# Nanobody design against a *Paenibacillus* lipoprotein

The target is a small peptidoglycan-associated lipoprotein from *Paenibacillus*.

Target sequence: MRKTKLVVVLLLLCAAGCSGTSKESELSYFLSDTEGMYKIHLFRDSSRELDNKLLEYMNSSEDLLEVIQGVQLYDMNTEDNQIRAERVDVEEIPTMLITDDTEIVLRTQSIQELKNYFEDLIN

Starting nanobody (VHH, 116 residues): QLQLVESGGGLVQAGGSMRLSCAASGSVSDYLIGWHRQAPGKQRELVAAILRKIIIVDDSVKGRFTISRDNTKNTVYLQMNSLKVEDTAVYYCARSDGWDFDDYYWGQGTQVTVSS

The two are predicted to dock like this:
Amino acid sequence: MRKTKLVVVLLLLCAAGCSGTSKESELSYFLSDTEGMYKIHLFRDSSRELDNKLLEYMNSSEDLLEVIQGVQLYDMNTEDNQIRAERVDVEEIPTMLITDDTEIVLRTQSIQELKNYFEDLIN
Amino acid sequence: QLQLVESGGGLVQAGGSMRLSCAASGSVSDYLIGWHRQAPGKQRELVAAILRKIIIVDDSVKGRFTISRDNTKNTVYLQMNSLKVEDTAVYYCARSDGWDFDDYYWGQGTQVTVSS
């Protein structure tokens, strides 16, 4: 009984450690490659509503265009993207992750929250 | 009125490459412009677009498709590598007017067929 619990704990720790290494690699996948620049990662199903709202905001803001390096769209109907989203703790859709060159700086389901973030950042 | 003319589509084997071109009768430099596709029985979906220097790309084609623009020729390109059967679709060039994302100028489309 106790030996079985230890084996399970060791297997979980090994998996977590391996997953932790994968999570660091997966975070690097999302980061911008330039200090002061940001990427927007949009996780959603086949609905295009949030896609359109994001693009409308980007078209309306010159200051935003100066700091955005790129936008990546993720179709959550595929298993690969479900796994990728899980590795960066995206549990709800639609969700936007905003990254700089070192970390995730915002997680939101709201265009208004995105606008507020960049307006505070840019002034 | 703005005209968009796609070219470069056709039949290609899986793993192959193809380049699509979109010649515009007007500017492509300050507008959201790019490529959408529609597979049989599916809704039209954004594949990749450019807004100024910003690249917008669907994850299903990231690392395989590259969008680029030549502002002097008013032309947008989609380089498609490592093609898969699921990339089979009609590909449309589209440019937003900047007022409403549902109001795009659309080309006539070009068929891309990827055989296994």

The site on the target includes helical residues from Asn52 to Glu66 and a strand from Gly70 to Asp75. Residues are numbered sequentially along each chain, not by an antibody scheme. All structures and binding effects here are computed, and none is measured.

## 1. L51Y + I54N

Both swaps replace aliphatic CDR2 residues, whose contacts are unknown because the starting design cannot be placed reliably on the target. Were the binder to take on this pair, the predicted result would be weaker binding. The mutant's placement is also uncertain, so contacts cannot explain the loss. The starting design is retained.

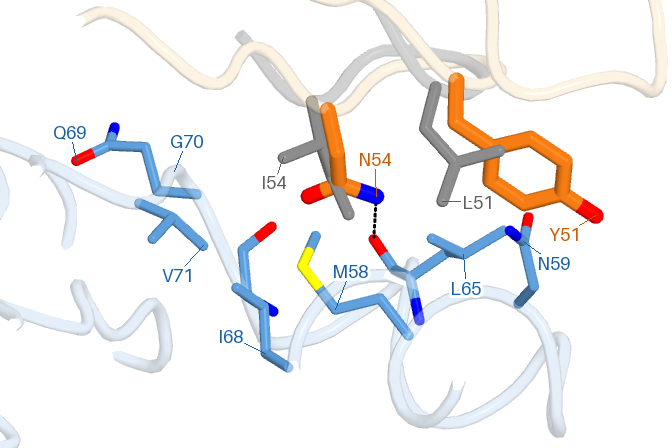
I54N and L51Y, with old side chains in gray, new ones in orange, and target residues including Met58, Leu65 and Ile68 in blue. These views use one predicted model apiece and draw its polar contacts as dashes; some don't hold up in repeat predictions, and the text doesn't count them.

## 2. I54V + W99N

Binder Ile54 loses one carbon and CDR3 Trp99 becomes small and polar; neither has known contacts. Computed against the starting design, the outcome is strongly positive for binding, and this becomes the best design so far.

The complex now has a well-defined arrangement. Binder Val54 rests against target Met58, Leu65 and Ile68, while binder Asn99 grazes target Glu56 and Asn59. Valine may fit the hydrophobic patch better, and asparagine may suit its polar neighbors, but their contributions cannot be separated.

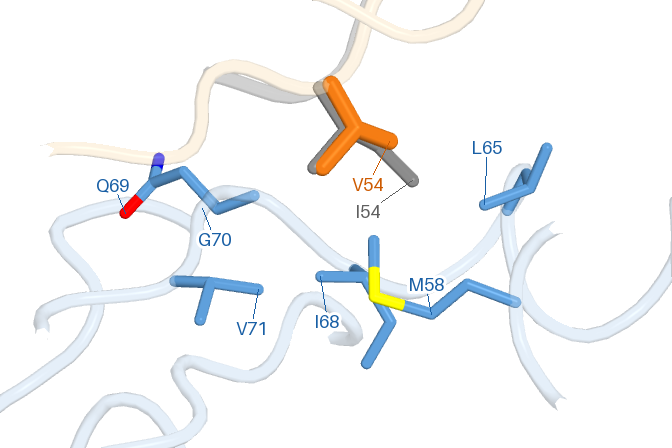
I54V, with target Met58, Leu65 and Ile68 through Val71.

## 3. L32A + I55L + S96N

CDR1 Leu32 lies against target Leu55, CDR2 Ile55 shares a backbone hydrogen bond with target Val71, and CDR3 Ser96 has no lasting contact. Assuming the binder acquires these swaps, the complex is expected to be more stable. All three are carried forward.

Binder Ala32 only brushes target Leu55, and the backbone bond persists. Target Gln72 trades a hydrogen bond with binder Asp59 for one with the backbone of binder Asp58, and binder Ile56 leaves target Met58. These shifts do not clearly explain the gain.

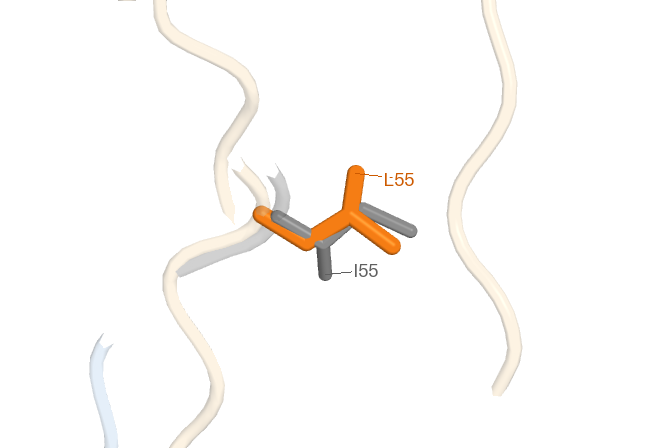
I55L, with no target residue near enough to draw.

## 4. A32Y + R52G

Binder Ala32 sits at the edge of target Leu55. CDR2 Arg52 hydrogen-bonds to target Asn59, forms a salt bridge with Glu62 and leans on Leu65. Were the binder to take on both swaps, predicted binding would be about the same, and neither is kept.

Binder Tyr32 packs against target Leu55, while Gly52 retains only a trace of contact with target Leu65. Elsewhere, binder Lys62 reaches target Tyr29, and binder Lys53 and Ile56 lose some packing. Either the arginine contributes little or the new contacts offset its removal.

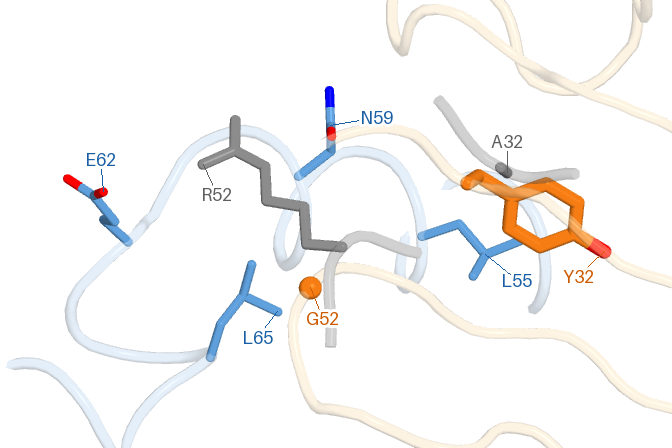
R52G and A32Y, with target Leu55, Asn59, Glu62 and Leu65.

## 5. R52G + V57Y + D103N

Binder Arg52 bridges to target Glu62, and CDR3 Asp103 has no steady partner. The backbone of CDR2 Val57 bonds to target Val71, Gln72 and Leu73. Computed against the best design so far, the outcome is essentially flat, and the mutant is set aside.

Binder Tyr57 preserves the strand bonds, which use main-chain atoms. The salt bridge again disappears at no net cost, perhaps because water competes well for both charges.

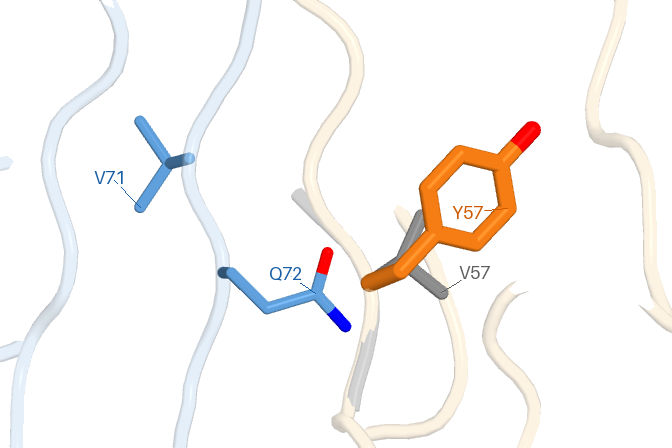
V57Y, with target Val71 and Gln72.

## 6. R52K + F101I

Binder Arg52 contacts target Asn59, Glu62 and Leu65. CDR3 Phe101 lies across target Leu55, Glu56 and Asn59, with its backbone bonded to target Asn52. With these swaps, the complex is predicted to be less stable, so they are dropped.

Binder Lys52 keeps the salt bridge but not the bonds to target Asn59, and binder Lys53 separates from target Glu66. Binder Ile101 makes no sustained contact. Since earlier mutants tolerate losing Arg52, the likelier cause is removal of the flat ring that covers the helix.

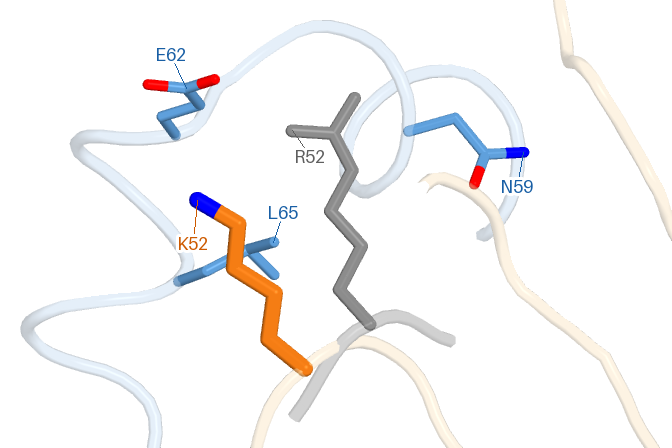
R52K, with target Asn59, Glu62 and Leu65.

## 7. V57Y + Y104L

Binder Val57 pairs with the target strand, and CDR3 Tyr104 skims target Asn52 and Leu55. Were the binder to take on these swaps, the result would be an improvement in predicted binding. The mutant becomes the best design so far.

Binder Tyr57 keeps the backbone bonds, Leu104 has no regular contact, and Asn99 settles against target Glu56. V57Y brings no net gain in mutant 5, which hints that Y104L lets CDR3 sit better, although neither swap is tested alone.

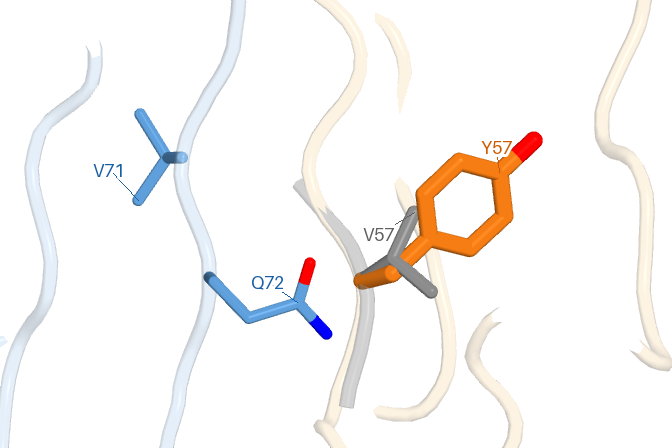
V57Y beside target strand residues Val71 and Gln72.

## 8. V54M + D58S + F101Q

Binder Val54 nestles among target Met58, Leu65, Ile68 and Gly70. The backbone of binder Asp58 bonds to target Gln72, and Phe101 covers the target helix. Computed against the best design so far, the outcome is strongly negative, and the swaps are discarded.

The binder can no longer be placed with confidence. Methionine may be too long for the patch and glutamine lacks the aromatic face, so two contact regions could suffer at once.

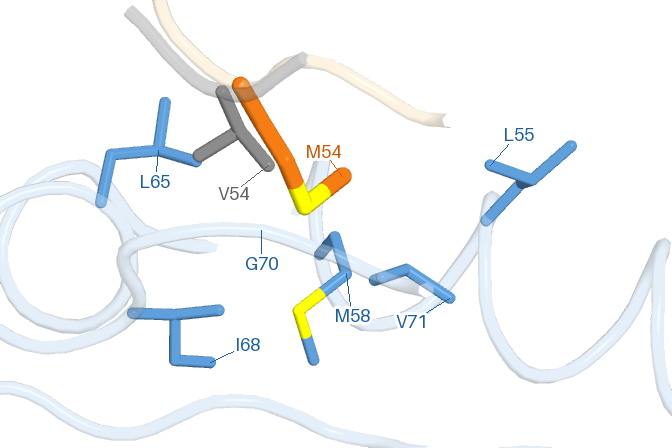
V54M, with target residues including Met58, Leu65, Ile68 and Gly70.

## 9. Y57E + G98R

Binder Tyr57 holds the target strand through its backbone, and CDR3 Gly98 lightly touches target Asn59. Assuming the binder acquires both charges, the modelled complex will be about as stable as before. Neither is adopted.

Binder Glu57 maintains the pairing and engages target Gln72 with its side chain, while binder Asp58 loses its bond there. Binder Arg98 remains peripheral. Valine, tyrosine and glutamate all support the pairing, suggesting that position 57 works mainly through its backbone.

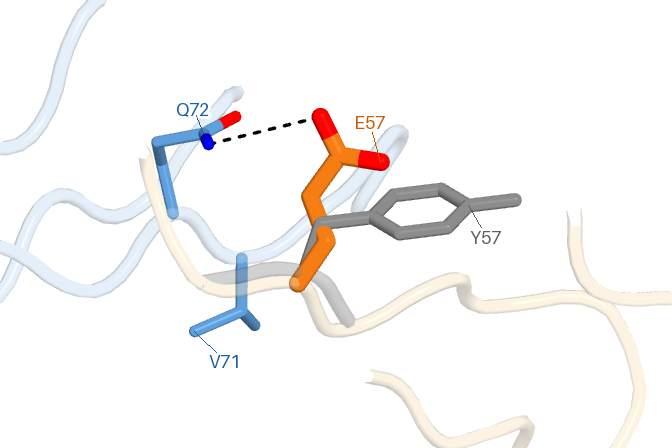
Y57E, with target Val71 and Gln72.

## 10. I56L + D102G

CDR2 Ile56 packs against target Val71 and Leu73, and CDR3 Asp102 hydrogen-bonds to target Asn52. Were the binder to take on this pair, the predicted result would be a large loss of binding, so it is not kept.

Binder Leu56 retains both partners and adds target Leu55, but Gly102 loses the hydrogen bond, and binder Val54 and Asn99 shed some packing. The missing bond and a more flexible CDR3 are plausible causes, though leucine's different branching could contribute.

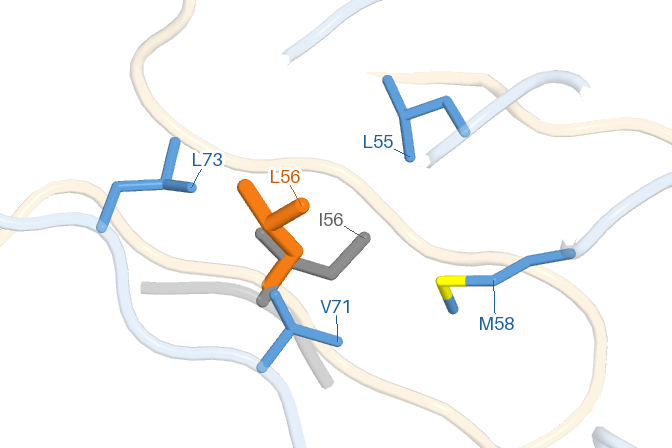
I56L, with target Leu55, Met58, Val71 and Leu73.

## 11. D58W + D102A

Binder Asp58 bonds through its backbone to target Gln72, and binder Asp102 bonds to target Asn52. Computed against the best design so far, replacing both is strongly negative for binding, and the aspartates stay.

Binder Trp58 exchanges its bond for packing against target Arg44 and Leu73. Binder Ala102 loses contact, and Phe101 stops packing against target Asn52. Two large losses now share the removal of Asp102, suggesting that it secures CDR3, although each includes another swap.

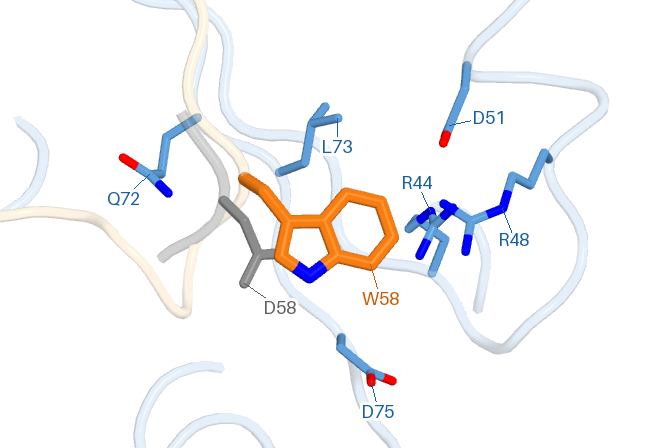
D58W, with target residues including Arg44, Gln72 and Leu73.

## 12. L51I + V54E

CDR2 Leu51 touches target Met58, Asn59 and Leu65, sharing the hydrophobic patch with binder Val54. Assuming the binder acquires these swaps, the complex is expected to be far less stable. Both are dropped.

No reliable arrangement emerges. Burying glutamate's charge among nonpolar side chains is probably costly, and isoleucine's altered shape may add to the penalty.

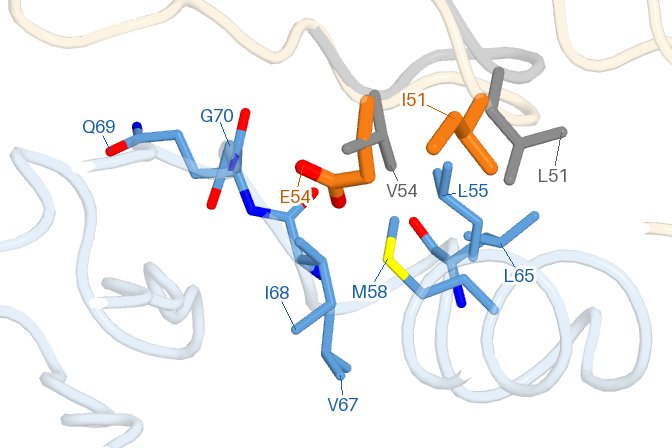
V54E and L51I overlaid on the earlier design's pose, with target residues including Met58, Leu65 and Ile68.

## 13. D58F + N99Q + F101H

Binder Asp58 bonds to target Gln72. Binder Asn99 rests on target Glu56 and hydrogen-bonds to Asn59, on the helix that binder Phe101 also covers. Were the binder to take on all three swaps, predicted binding would fall sharply, and none is retained.

The mutant's position is too uncertain to assign contacts. Histidine's smaller, more polar ring and glutamine's extra length may spoil the fit to the helix, but D58F could also be responsible.

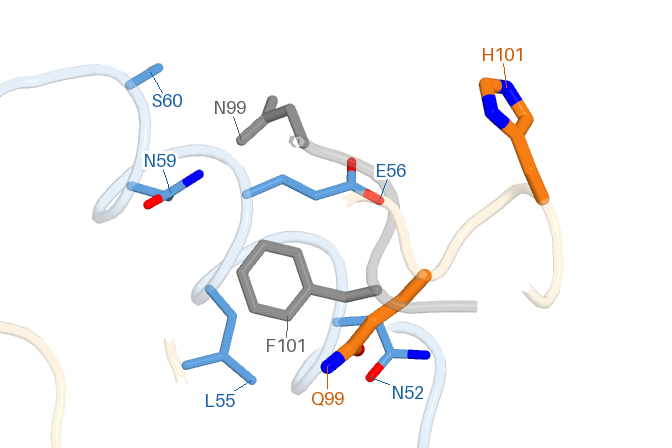
F101H and N99Q overlaid on the earlier design's pose, with target Asn52, Leu55, Glu56, Asn59 and Ser60.

## 14. R52Y + F101Y

Binder Arg52 meets target Glu62 and Leu65, while binder Phe101 spans target Asn52, Leu55, Glu56 and Asn59. Computed against the best design so far, the two tyrosines are negative for binding and are not adopted.

Binder Tyr52 keeps only the packing against target Leu65. Binder Tyr101 stays on the helix and hydrogen-bonds to target Asn59, but binder Asn99 loses its hold there. The added hydroxyl may displace an existing partner, so a new hydrogen bond need not be a net gain.

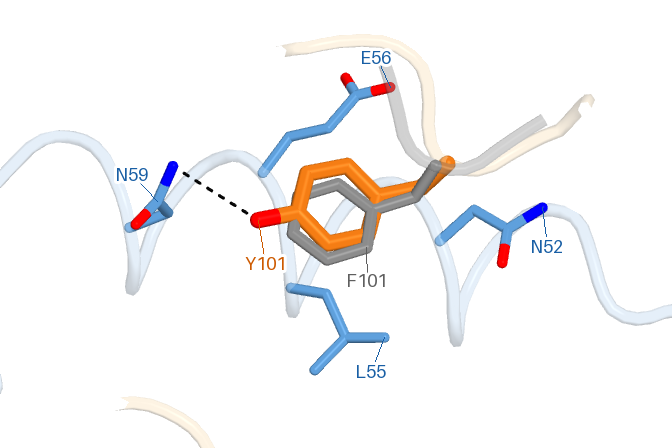
F101Y, with target Asn52, Leu55, Glu56 and Asn59.

## 15. A32V + R52G

Binder Ala32 now has no consistent contact, and Arg52 meets target Glu62 and Leu65. Assuming the binder acquires these swaps, the predicted complex will be roughly as stable as before. The best design so far is unchanged.

Binder Val32 reaches target Asn59, and Gly52 leaves the interface. All three mutants carrying R52G come out level, which suggests that the salt bridge is dispensable.

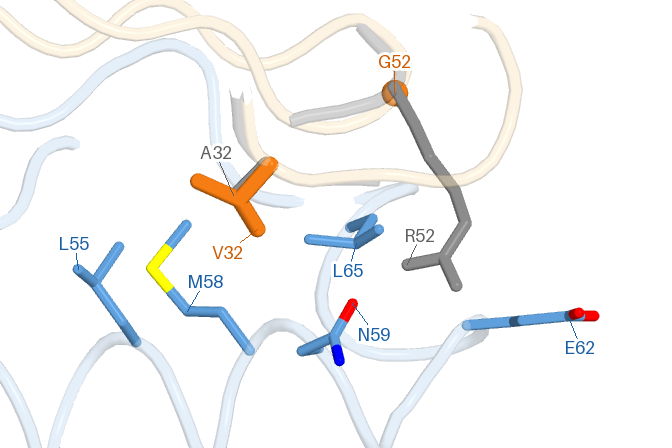
R52G and A32V, with target Leu55, Met58, Asn59, Glu62 and Leu65.

## 16. L51D + Y57R + N99T

Binder Leu51 sits on the hydrophobic patch, Tyr57 pairs with the strand, and Asn99 contacts target Glu56 and Asn59. Were the binder to take on these swaps, the computed result would be a large loss of binding. They are discarded.

The binder has no dependable placement. A charge next to target Met58 and Leu65 is a likely cause, echoing V54E, though the other swaps cannot be excluded.

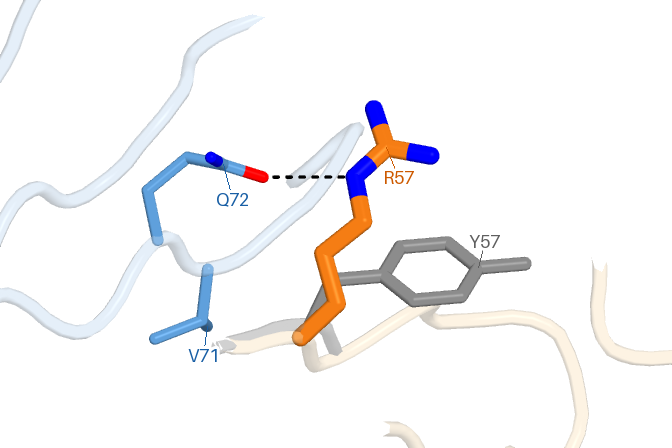
Y57R, with target Val71 and Gln72.

## 17. L51I + F101W

Binder Leu51 contacts target Met58, Asn59 and Leu65, and binder Phe101 lies along the target helix from Asn52 to Asn59. Computed against the best design so far, the outcome is strongly negative, and neither swap is kept.

Binder Ile51 no longer reaches target Leu65. Binder Trp101 gains a hydrogen bond to the backbone of target Leu55 but loses target Asn52 and Asn59. Both swaps preserve chemical class, so shape appears to matter at one or both positions.

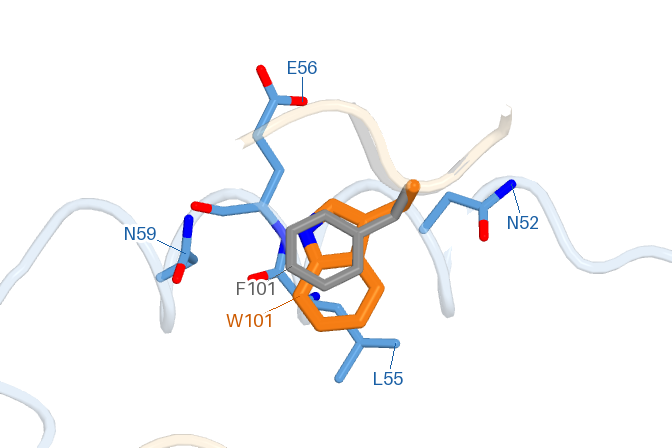
F101W, with target Asn52, Leu55, Glu56 and Asn59.

## The final design and what the target favors

Mutant 7 is the best overall, with far better predicted binding than the start. It carries L32A + I54V + I55L + V57Y + S96N + W99N + Y104L.

Final sequence: QLQLVESGGGLVQAGGSMRLSCAASGSVSDYAIGWHRQAPGKQRELVAAILRKVLIYDDSVKGRFTISRDNTKNTVYLQMNSLKVEDTAVYYCARNDGNDFDDLYWGQGTQVTVSS

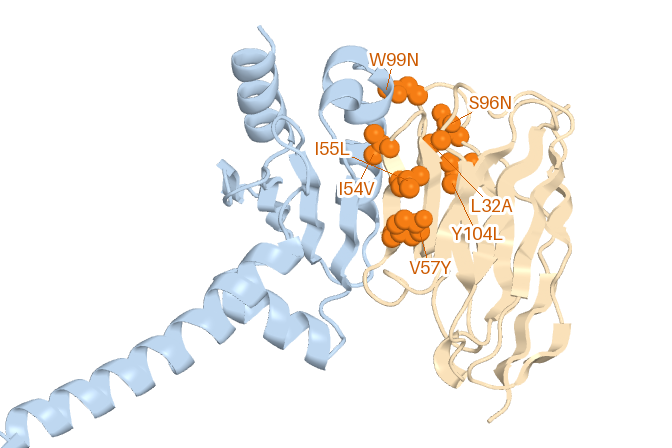
The final complex, with the target in pale blue, the binder in pale orange, and side chains that differ from the start as orange spheres.

The predictions favor a binder that engages three surfaces, though individual roles are inferred from combined swaps. The target's hydrophobic patch of Met58, Leu65 and Ile68 suits the aliphatic side chains of binder Leu51 and Val54. The target strand from Val71 to Leu73 pairs with the backbone of binder residues 55, 57 and 59, with binder Ile56 packed alongside. The target helix from Asn52 to Asn59 favors a phenyl ring at binder position 101, flanked by the short hydrogen-bonding side chains of Asn99 and Asp102.

Binder positions 32, 52 and 57 appear to allow variety. The predictions argue against charge or altered shape at binder positions 51 and 54, against removing Asp102, and against replacing Phe101, even with another aromatic residue.